Researcher: This site on the vacuolar protein sorting protein of Entamoeba histolytica asks an antibody to cover exposed isoleucines, pair with basic side chains and hydrogen-bond to a polar loop, all at once.

The target is: MNDTPHQFIPIIKIISQSQKYQDDDIVKLCENYGKVGRIKALPQQENHYYISFETVEYAHAAFYGLKENKDLIVCRP

The starting Fv is: VH: QVQLQQSGAELVKPGASVKISCKASGVTFTSNLFNWVKQRPGKGLEWIGQINPGNGKTNYNGKFKGKATLTADKSSSTAYMQLSSLSSEDSAVYFCARLNAYTPILGMDYWGQGTSVTVSS VL: DIQMTQTTSSLSASLGDRVTISCRASQDIRDDLNWYQQKPDGTVKLLIYYAKFLYSGVPSRFSGSGSGTDYSLTISNLEQEDIATYFCQQVDDDPWTFGGGTKLEIK

Predicted complex (target, then binder):
Amino acid sequence: MNDTPHQFIPIIKIISQSQKYQDDDIVKLCENYGKVGRIKALPQQENHYYISFETVEYAHAAFYGLKENKDLIVCRP
Amino acid sequence: QVQLQQSGAELVKPGASVKISCKASGVTFTSNLFNWVKQRPGKGLEWIGQINPGNGKTNYNGKFKGKATLTADKSSSTAYMQLSSLSSEDSAVYFCARLNAYTPILGMDYWGQGTSVTVSS
Amino acid sequence: DIQMTQTTSSLSASLGDRVTISCRASQDIRDDLNWYQQKPDGTVKLLIYYAKFLYSGVPSRFSGSGSGTDYSLTISNLEQEDIATYFCQQVDDDPWTFGGGTKLEIK
């Protein structure tokens, strides 16, 4: 278990393990937990997404909520 | 501890090519993206491009397309940059820097020591 | 390309001072800005990521602030080891670009 959750930043990383999600789908999944600021992807990292939230609390909720989705790997810094 | 060890200084003639190496240790090589940065005295820093050793894909600053070629060798955990058709404007210190592919923060948190390239006639 | 401007190229201050280094982007970069320290020996270290978050191991006297196009790095209680050149970098859009740097000297 990670011992520094209170230093959580307003960004999470999502790796999509299936081709059924587009950028808009990832944003919609994240919006269930709070206002999304942006979605970012690097051209050289297929299916890897960085999602910023308006607050750290929203990102924290999304991290734990989206970990339940078997099609996603959800990471935090 | 993460270390990026770059190859030594190069003194080369105009028109030649040079290949700079950046050996990574203390990390899983394919879990990182490797960036290259140019620094000329008084000119600040310029991002050259990035390579993903996991899939071989690159992304170049358009100013360096045709000048720089980025490659990586997984077996030696070494990233490379080749500079071609060298001119005096290519004289600089060149850094490699890693970005952790699994950290949502896209900062270059470990840098090599730099490689000085001097192009002289 | 997004232009990053650090209008102050060099700055002189005394030990214990508080200094602020400015960085302006040519467009909104949505907080996607990093600060780096380059020591006189050439060593480069990450200080601040995502505009305001302190990288692990960086002293708390460093802080970042700003939004949109205007960003700042603040160093409180200056120490001798803070002699360096400081660069901002945007990572919002390709190509990634750096500010011109601000050289900090301690008198």

Modeller: Every structure and effect here is computed, with no experimental confirmation. Numbering runs sequentially along each chain; binder residues are marked VH or VL, and the rest are the target's.

Researcher: Does leucine in place of both VH Asn59 and VL Tyr50 improve recognition?

Modeller: No, predicted recognition worsens. VH Asn59 only grazes Pro43 and Gln44, while VL Tyr50, in CDR-L2, rests against Ile11. Losing that ring may matter, but the mutant cannot be placed reliably.

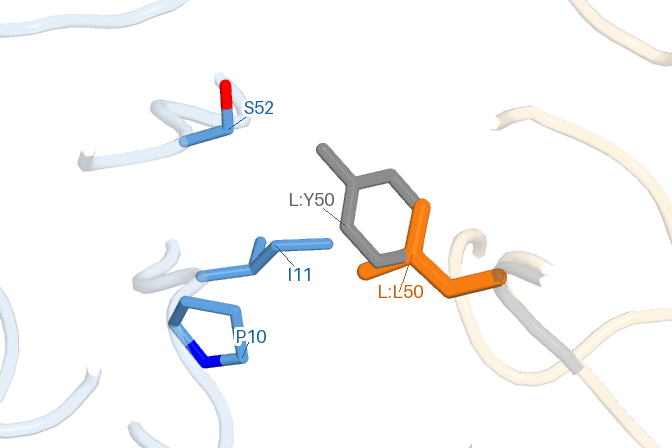
Leucine (orange) in place of VL Tyr50 (gray), overlaid on the earlier pose, with target Pro10, Ile11 and Ser52 (blue). The close-ups each come from a single predicted structure, whose polar contacts are dashed; the text follows the consensus of the predictions, so the two can differ.

Researcher: What follows from phenylalanine in place of VH Leu33 and arginine in place of VL Tyr50?

Modeller: Decline, as predicted. The original residues contact Gln45 and Ile11 respectively. Arginine plausibly suits isoleucine poorly, though the new contacts are uncertain.

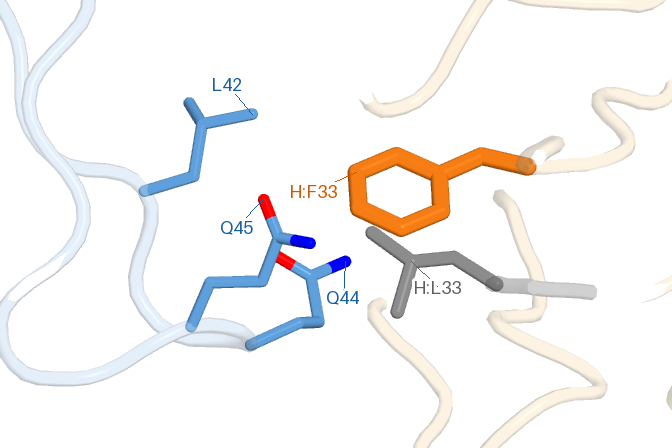
Phenylalanine in place of VH Leu33, with Leu42, Gln44 and Gln45.

Researcher: How does aspartate in place of VH Asn55, in CDR-H2, alter recognition?

Modeller: Modelled recognition worsens. Asparagine hydrogen-bonds to the Gln44 backbone. No dependable pose emerges, but aspartate lacks the amide donor and adds charge; either could explain the loss.

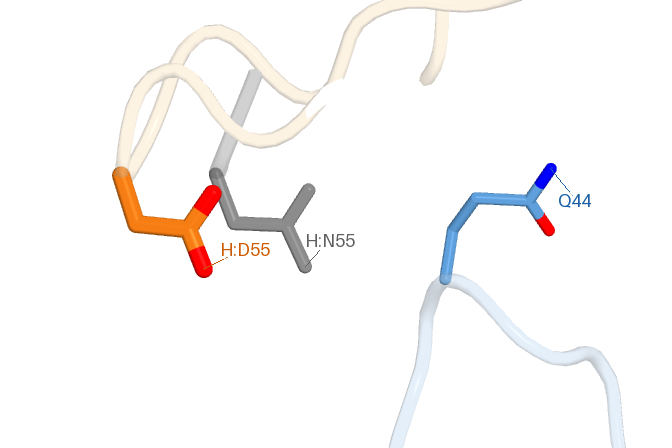
Aspartate in place of VH Asn55, with Gln44.

Researcher: With tryptophan in place of VL Tyr50 and phenylalanine in place of VL Asp94, would binding strengthen?

Modeller: No, it is expected to weaken. The tyrosine covers Ile11 and the aspartate brushes Pro43. Larger rings may fit badly, but the arrangement is unresolved.

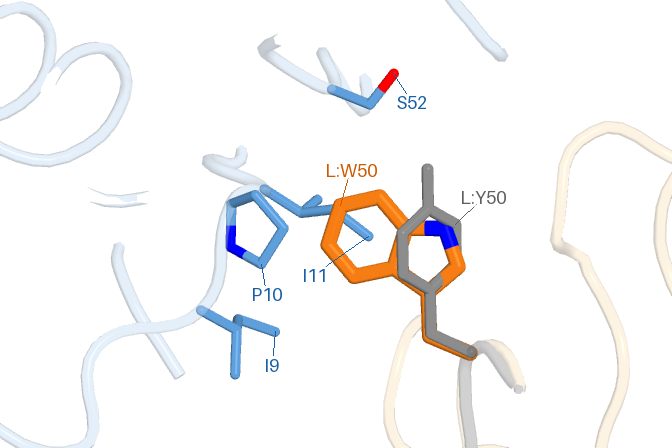
Tryptophan in place of VL Tyr50, overlaid on the earlier pose, with Ile9, Pro10 and Ile11.

Researcher: Is binding better with leucine in place of VL Asp32 and glutamate in place of VL Asp94?

Modeller: No, it is predicted to be worse. VL Asp32, in CDR-L1, forms salt bridges with Arg38 and Lys40, which leucine cannot do. That is the likelier cause, though the mutant's placement is uncertain.

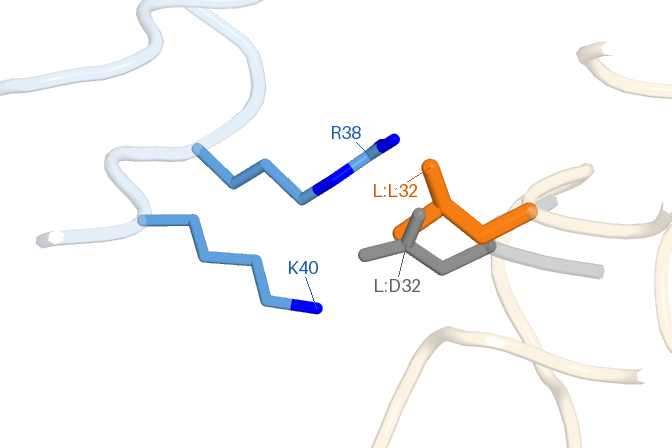
Leucine in place of VL Asp32, with Arg38 and Lys40.

Researcher: What is your estimate for tyrosine in place of VH Leu33, phenylalanine in place of VL Ile29 and valine in place of VL Tyr50?

Modeller: They likely impair modelled binding. The originals meet Gln45, Arg38 (faintly) and Ile11 respectively. Without a trustworthy pose, contacts cannot explain the drop.

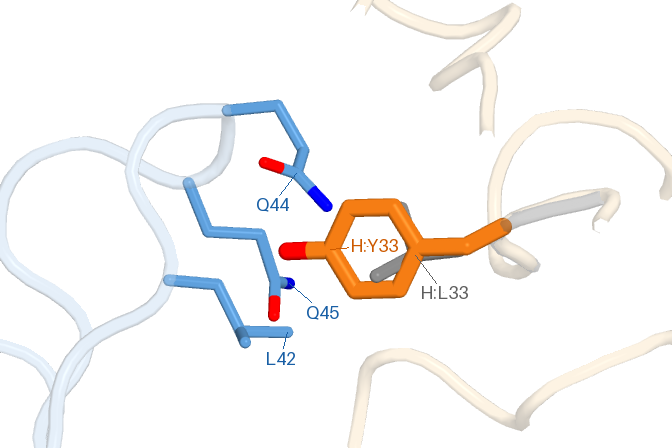
Tyrosine in place of VH Leu33, overlaid on the earlier pose, with Gln44 and Gln45.

Researcher: Do phenylalanine in place of VH Leu33 and tryptophan in place of VL Tyr49 improve recognition?

Modeller: No, computed recognition worsens. The CDR-H1 leucine lies against Gln45, the framework tyrosine against Ile9. Added bulk may crowd them, though the new geometry is unclear.

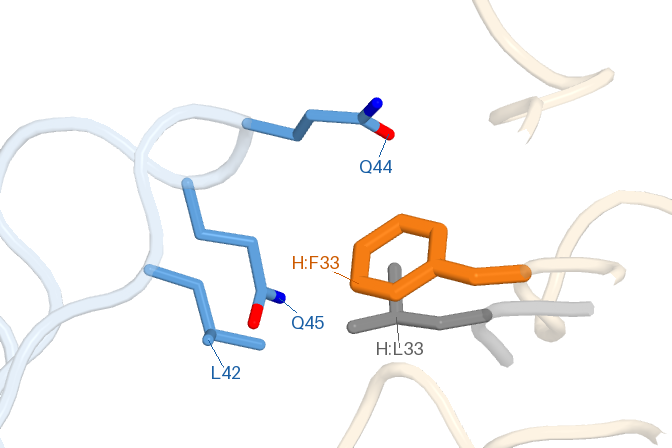
Phenylalanine in place of VH Leu33, with Leu42, Gln44 and Gln45.

Researcher: Briefly, what follows from tyrosine in place of VH Ala101, in CDR-H3?

Modeller: A large predicted improvement. The backbone hydrogen bond to Lys13 persists, and the ring reaches Gln45 and His48, apparently outweighing a lost contact between VH Pro104 and target Tyr50. This mutant replaces the start as the running best.

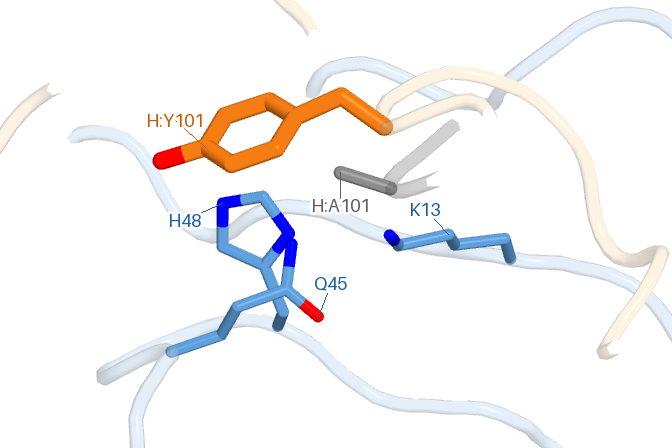
Tyrosine in place of VH Ala101, with Lys13, Gln45 and His48.

Researcher: How do arginine in place of VH Thr103 and leucine in place of VH Pro104 alter recognition?

Modeller: Predicted recognition worsens sharply. Arginine adds hydrogen bonds to Lys13 and Pro77, and leucine extends proline's contacts with Ile9, Ile11, Ile12 and Pro77. However, three CDR-H2 residues lose contacts with Gln44, so local gains may come at that loop's expense.

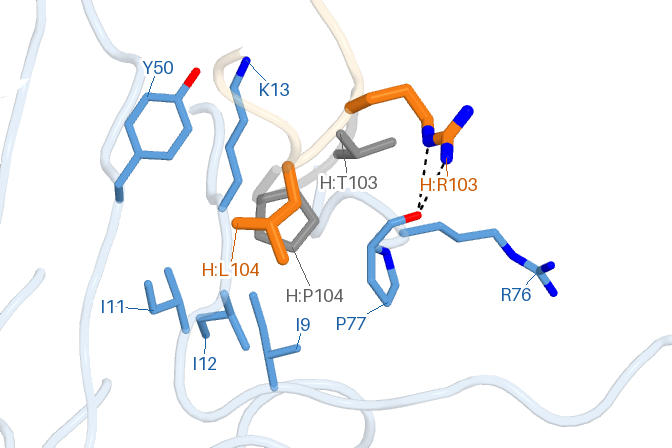
Arginine and leucine in place of VH Thr103 and Pro104, with Ile11, Lys13 and Pro77.

Researcher: With arginine in place of VH Pro104 and glycine in place of VH Leu106, would binding strengthen?

Modeller: No, it is expected to weaken greatly. Proline sits on the isoleucine patch, and leucine against Lys40 and target Tyr50. No reliable pose remains, plausibly because both nonpolar supports are gone.

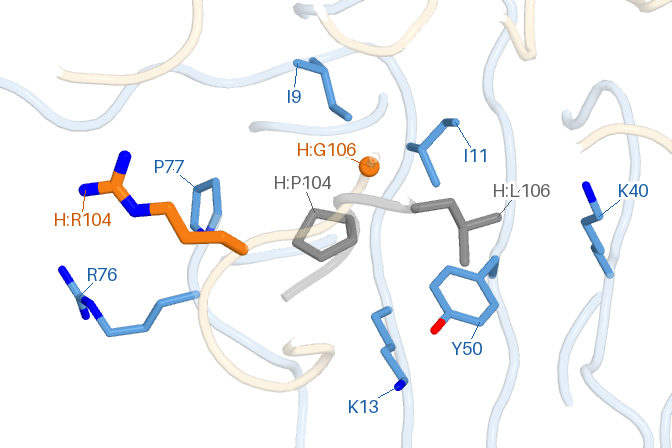
Arginine and glycine in place of VH Pro104 and Leu106, overlaid on the earlier pose, with target Ile11, Lys40 and Tyr50.

Researcher: Is binding better with threonine in place of VH Leu33, valine in place of VH Leu106 and glutamine in place of VL Tyr49?

Modeller: No, far worse in the prediction. Threonine scarcely reaches Gln45, valine keeps target Tyr50 but loses Lys40, and glutamine still meets Ile9. Smaller side chains probably loosen the fit.

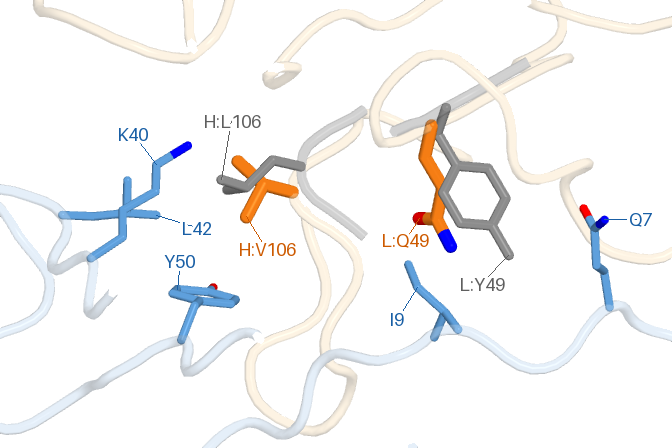
Valine in place of VH Leu106 and glutamine in place of VL Tyr49, with target Ile9, Lys40 and Tyr50.

Researcher: What is your estimate for leucine in place of VH Asn52?

Modeller: It likely maintains computed binding. Leucine still lies against Gln44 but drops the hydrogen bond to its backbone. The VH Leu33 contact with Gln45 and the VH Lys57 salt bridge to Glu46 also go, at no evident cost. The change is not kept.

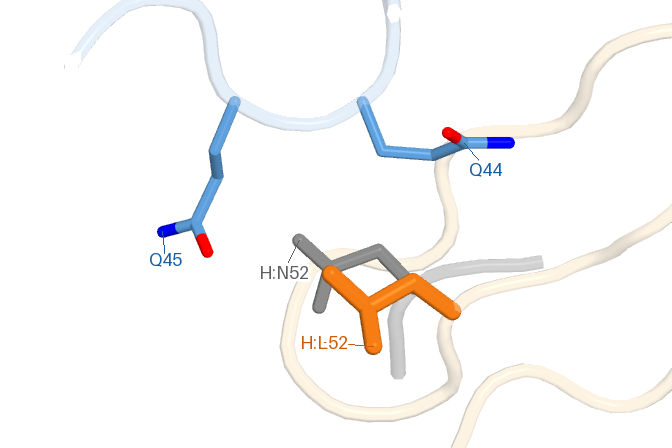
Leucine in place of VH Asn52, with Gln44 and Gln45.

Researcher: Do leucine in place of VH Tyr101 and glutamate in place of VH Tyr102 improve recognition?

Modeller: No, predicted recognition is essentially unaffected. Leucine retains Lys13 and His48 but loses Gln45; glutamate gives up packing against Ile15 and Cys75. VH Leu33 gains Gln44, perhaps compensating. The running best stands.

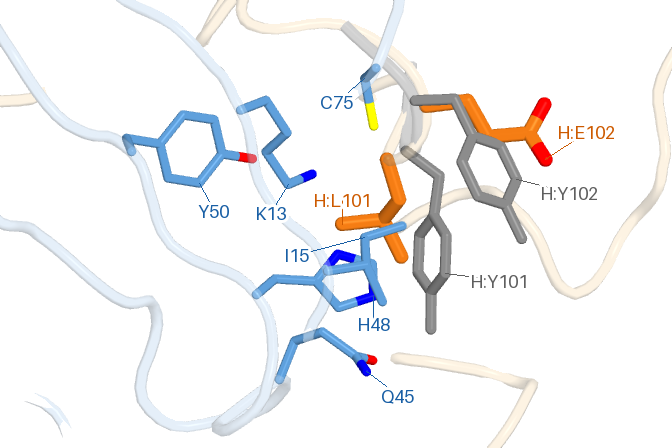
Leucine and glutamate in place of VH Tyr101 and Tyr102, with Lys13, Ile15, His48 and Cys75.

Researcher: What follows from tyrosine in place of VL Phe53 and alanine in place of VL Val91?

Modeller: Improvement, as modelled. The CDR-L2 ring keeps Ile9 and Pro10 and trades Gln7 for His6, while alanine preserves the backbone hydrogen bond to Lys40. A hydroxyl may suit this polar edge, but neither change is isolated. Both carry forward.

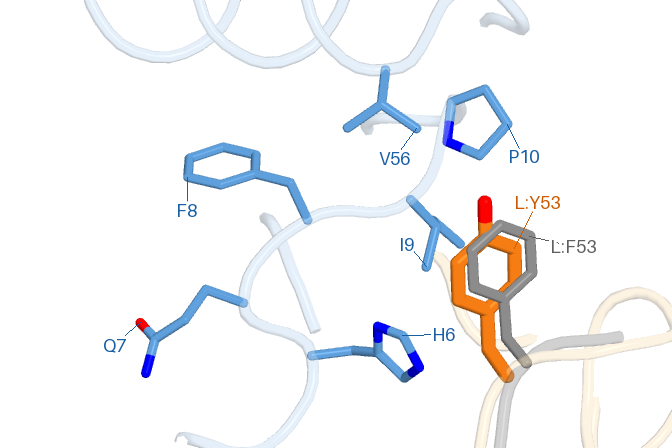
Tyrosine in place of VL Phe53, with His6, Gln7, Ile9 and Pro10.

Researcher: How do isoleucine in place of VH Leu99, tyrosine in place of VH Thr103 and tryptophan in place of VL Tyr53 alter recognition?

Modeller: Computed recognition worsens greatly. Isoleucine loses faint contacts, the new tyrosine only skims the target, and tryptophan exchanges His6 for Gln7 and Val56. VL Arg30 also loses its backbone hydrogen bond to Arg38. No single cause stands out.

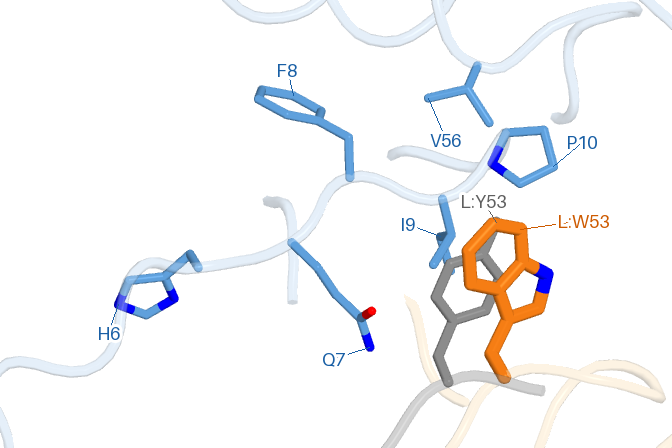
Tryptophan in place of VL Tyr53, with His6, Gln7, Ile9 and Val56.

Researcher: With serine in place of both VH Gly54 and VH Tyr101, and alanine in place of VH Gly107, would binding strengthen?

Modeller: Yes, it is predicted to strengthen. VH Ser101 keeps the Lys13 bond and replaces ring packing with a hydrogen bond to Gln45, while VH Leu106 gains Leu42. Neither glycine replacement makes steady contact, though they may stiffen their loops. The credit cannot be divided, and all three join the running best.

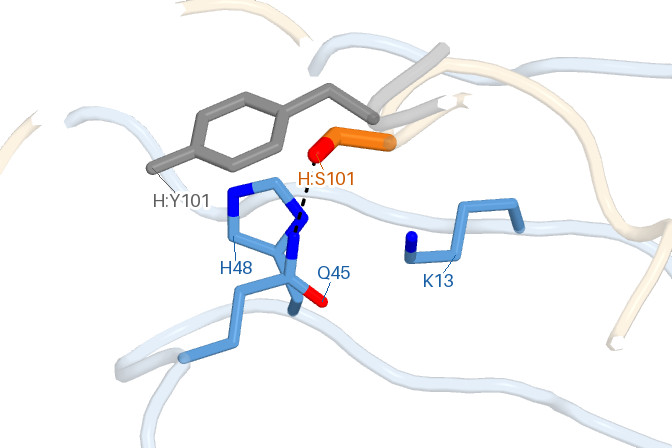
Serine in place of VH Tyr101, with Lys13, Gln45 and His48.

Researcher: Is binding better with asparagine in place of VH Tyr102, arginine in place of VH Pro104 and phenylalanine in place of VL Tyr49?

Modeller: No, modelled binding is far worse. Asparagine surrenders packing against Ile15, Ile73 and Cys75. Arginine hydrogen-bonds to the Pro77 backbone but loses Lys13, Cys75 and Arg76, and VH Ile105 leaves Pro77. Phenylalanine keeps Ile9, so poorer CDR-H3 packing seems responsible.

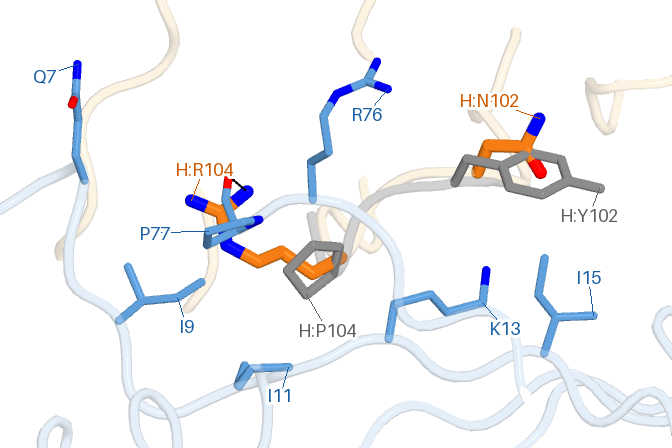
Asparagine and arginine in place of VH Tyr102 and Pro104, with Ile11, Ile15 and Pro77.

Researcher: What is your estimate for threonine in place of both VH Leu33 and VL Leu54?

Modeller: It likely maintains predicted binding. VH Thr33 still meets Gln45; VL Thr54 loses Asp3 but keeps its backbone hydrogen bond to His6. New contacts elsewhere with Glu46, Arg38 and Leu42 may balance that. Neither change is kept.

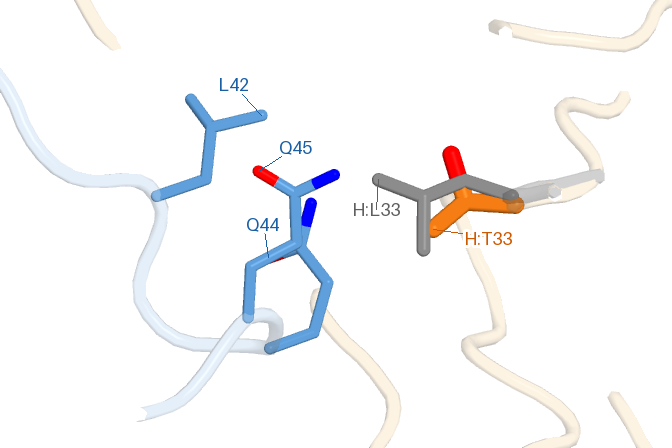
Threonine in place of VH Leu33, with Leu42, Gln44 and Gln45.

Researcher: Which design is best overall?

Modeller: The one carrying VH Ser54, VH Ser101, VH Ala107, VL Tyr53 and VL Ala91. It is predicted to bind far better than the start, with a confidently modelled interface.

Its sequence is: VH: QVQLQQSGAELVKPGASVKISCKASGVTFTSNLFNWVKQRPGKGLEWIGQINPSNGKTNYNGKFKGKATLTADKSSSTAYMQLSSLSSEDSAVYFCARLNSYTPILAMDYWGQGTSVTVSS VL: DIQMTQTTSSLSASLGDRVTISCRASQDIRDDLNWYQQKPDGTVKLLIYYAKYLYSGVPSRFSGSGSGTDYSLTISNLEQEDIATYFCQQADDDPWTFGGGTKLEIK

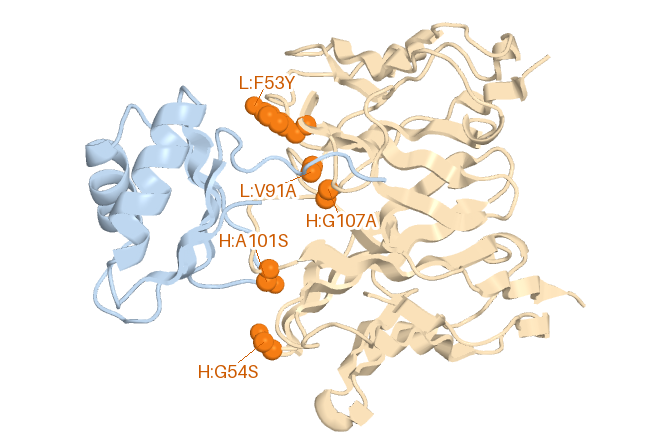
The final complex, with the target pale blue, the binder pale orange and side chains differing from the start as orange spheres.

Researcher: What does this target want from a binder?

Modeller: The predictions favor nonpolar cover from CDR-H3: VH Pro104 on Ile9, Ile11 and Ile12, and VH Leu106 against target Lys40, Leu42 and Tyr50. At VH position 101 they favor a backbone bond to Lys13 plus a side chain reaching Gln45 or His48, whether by packing or hydrogen bonding. They also favor tyrosines at VL 49, 50 and 53 along Ile9 to Ile11, acidic VL Asp32 facing Arg38 and Lys40, and a neutral amide at VH 55 beside Gln44.

They disfavor aspartate at VH 55 and, judging only from combined changes, aromatics at VH 33, shorter side chains at VH 106, and replacing VH Pro104 or VL Tyr50.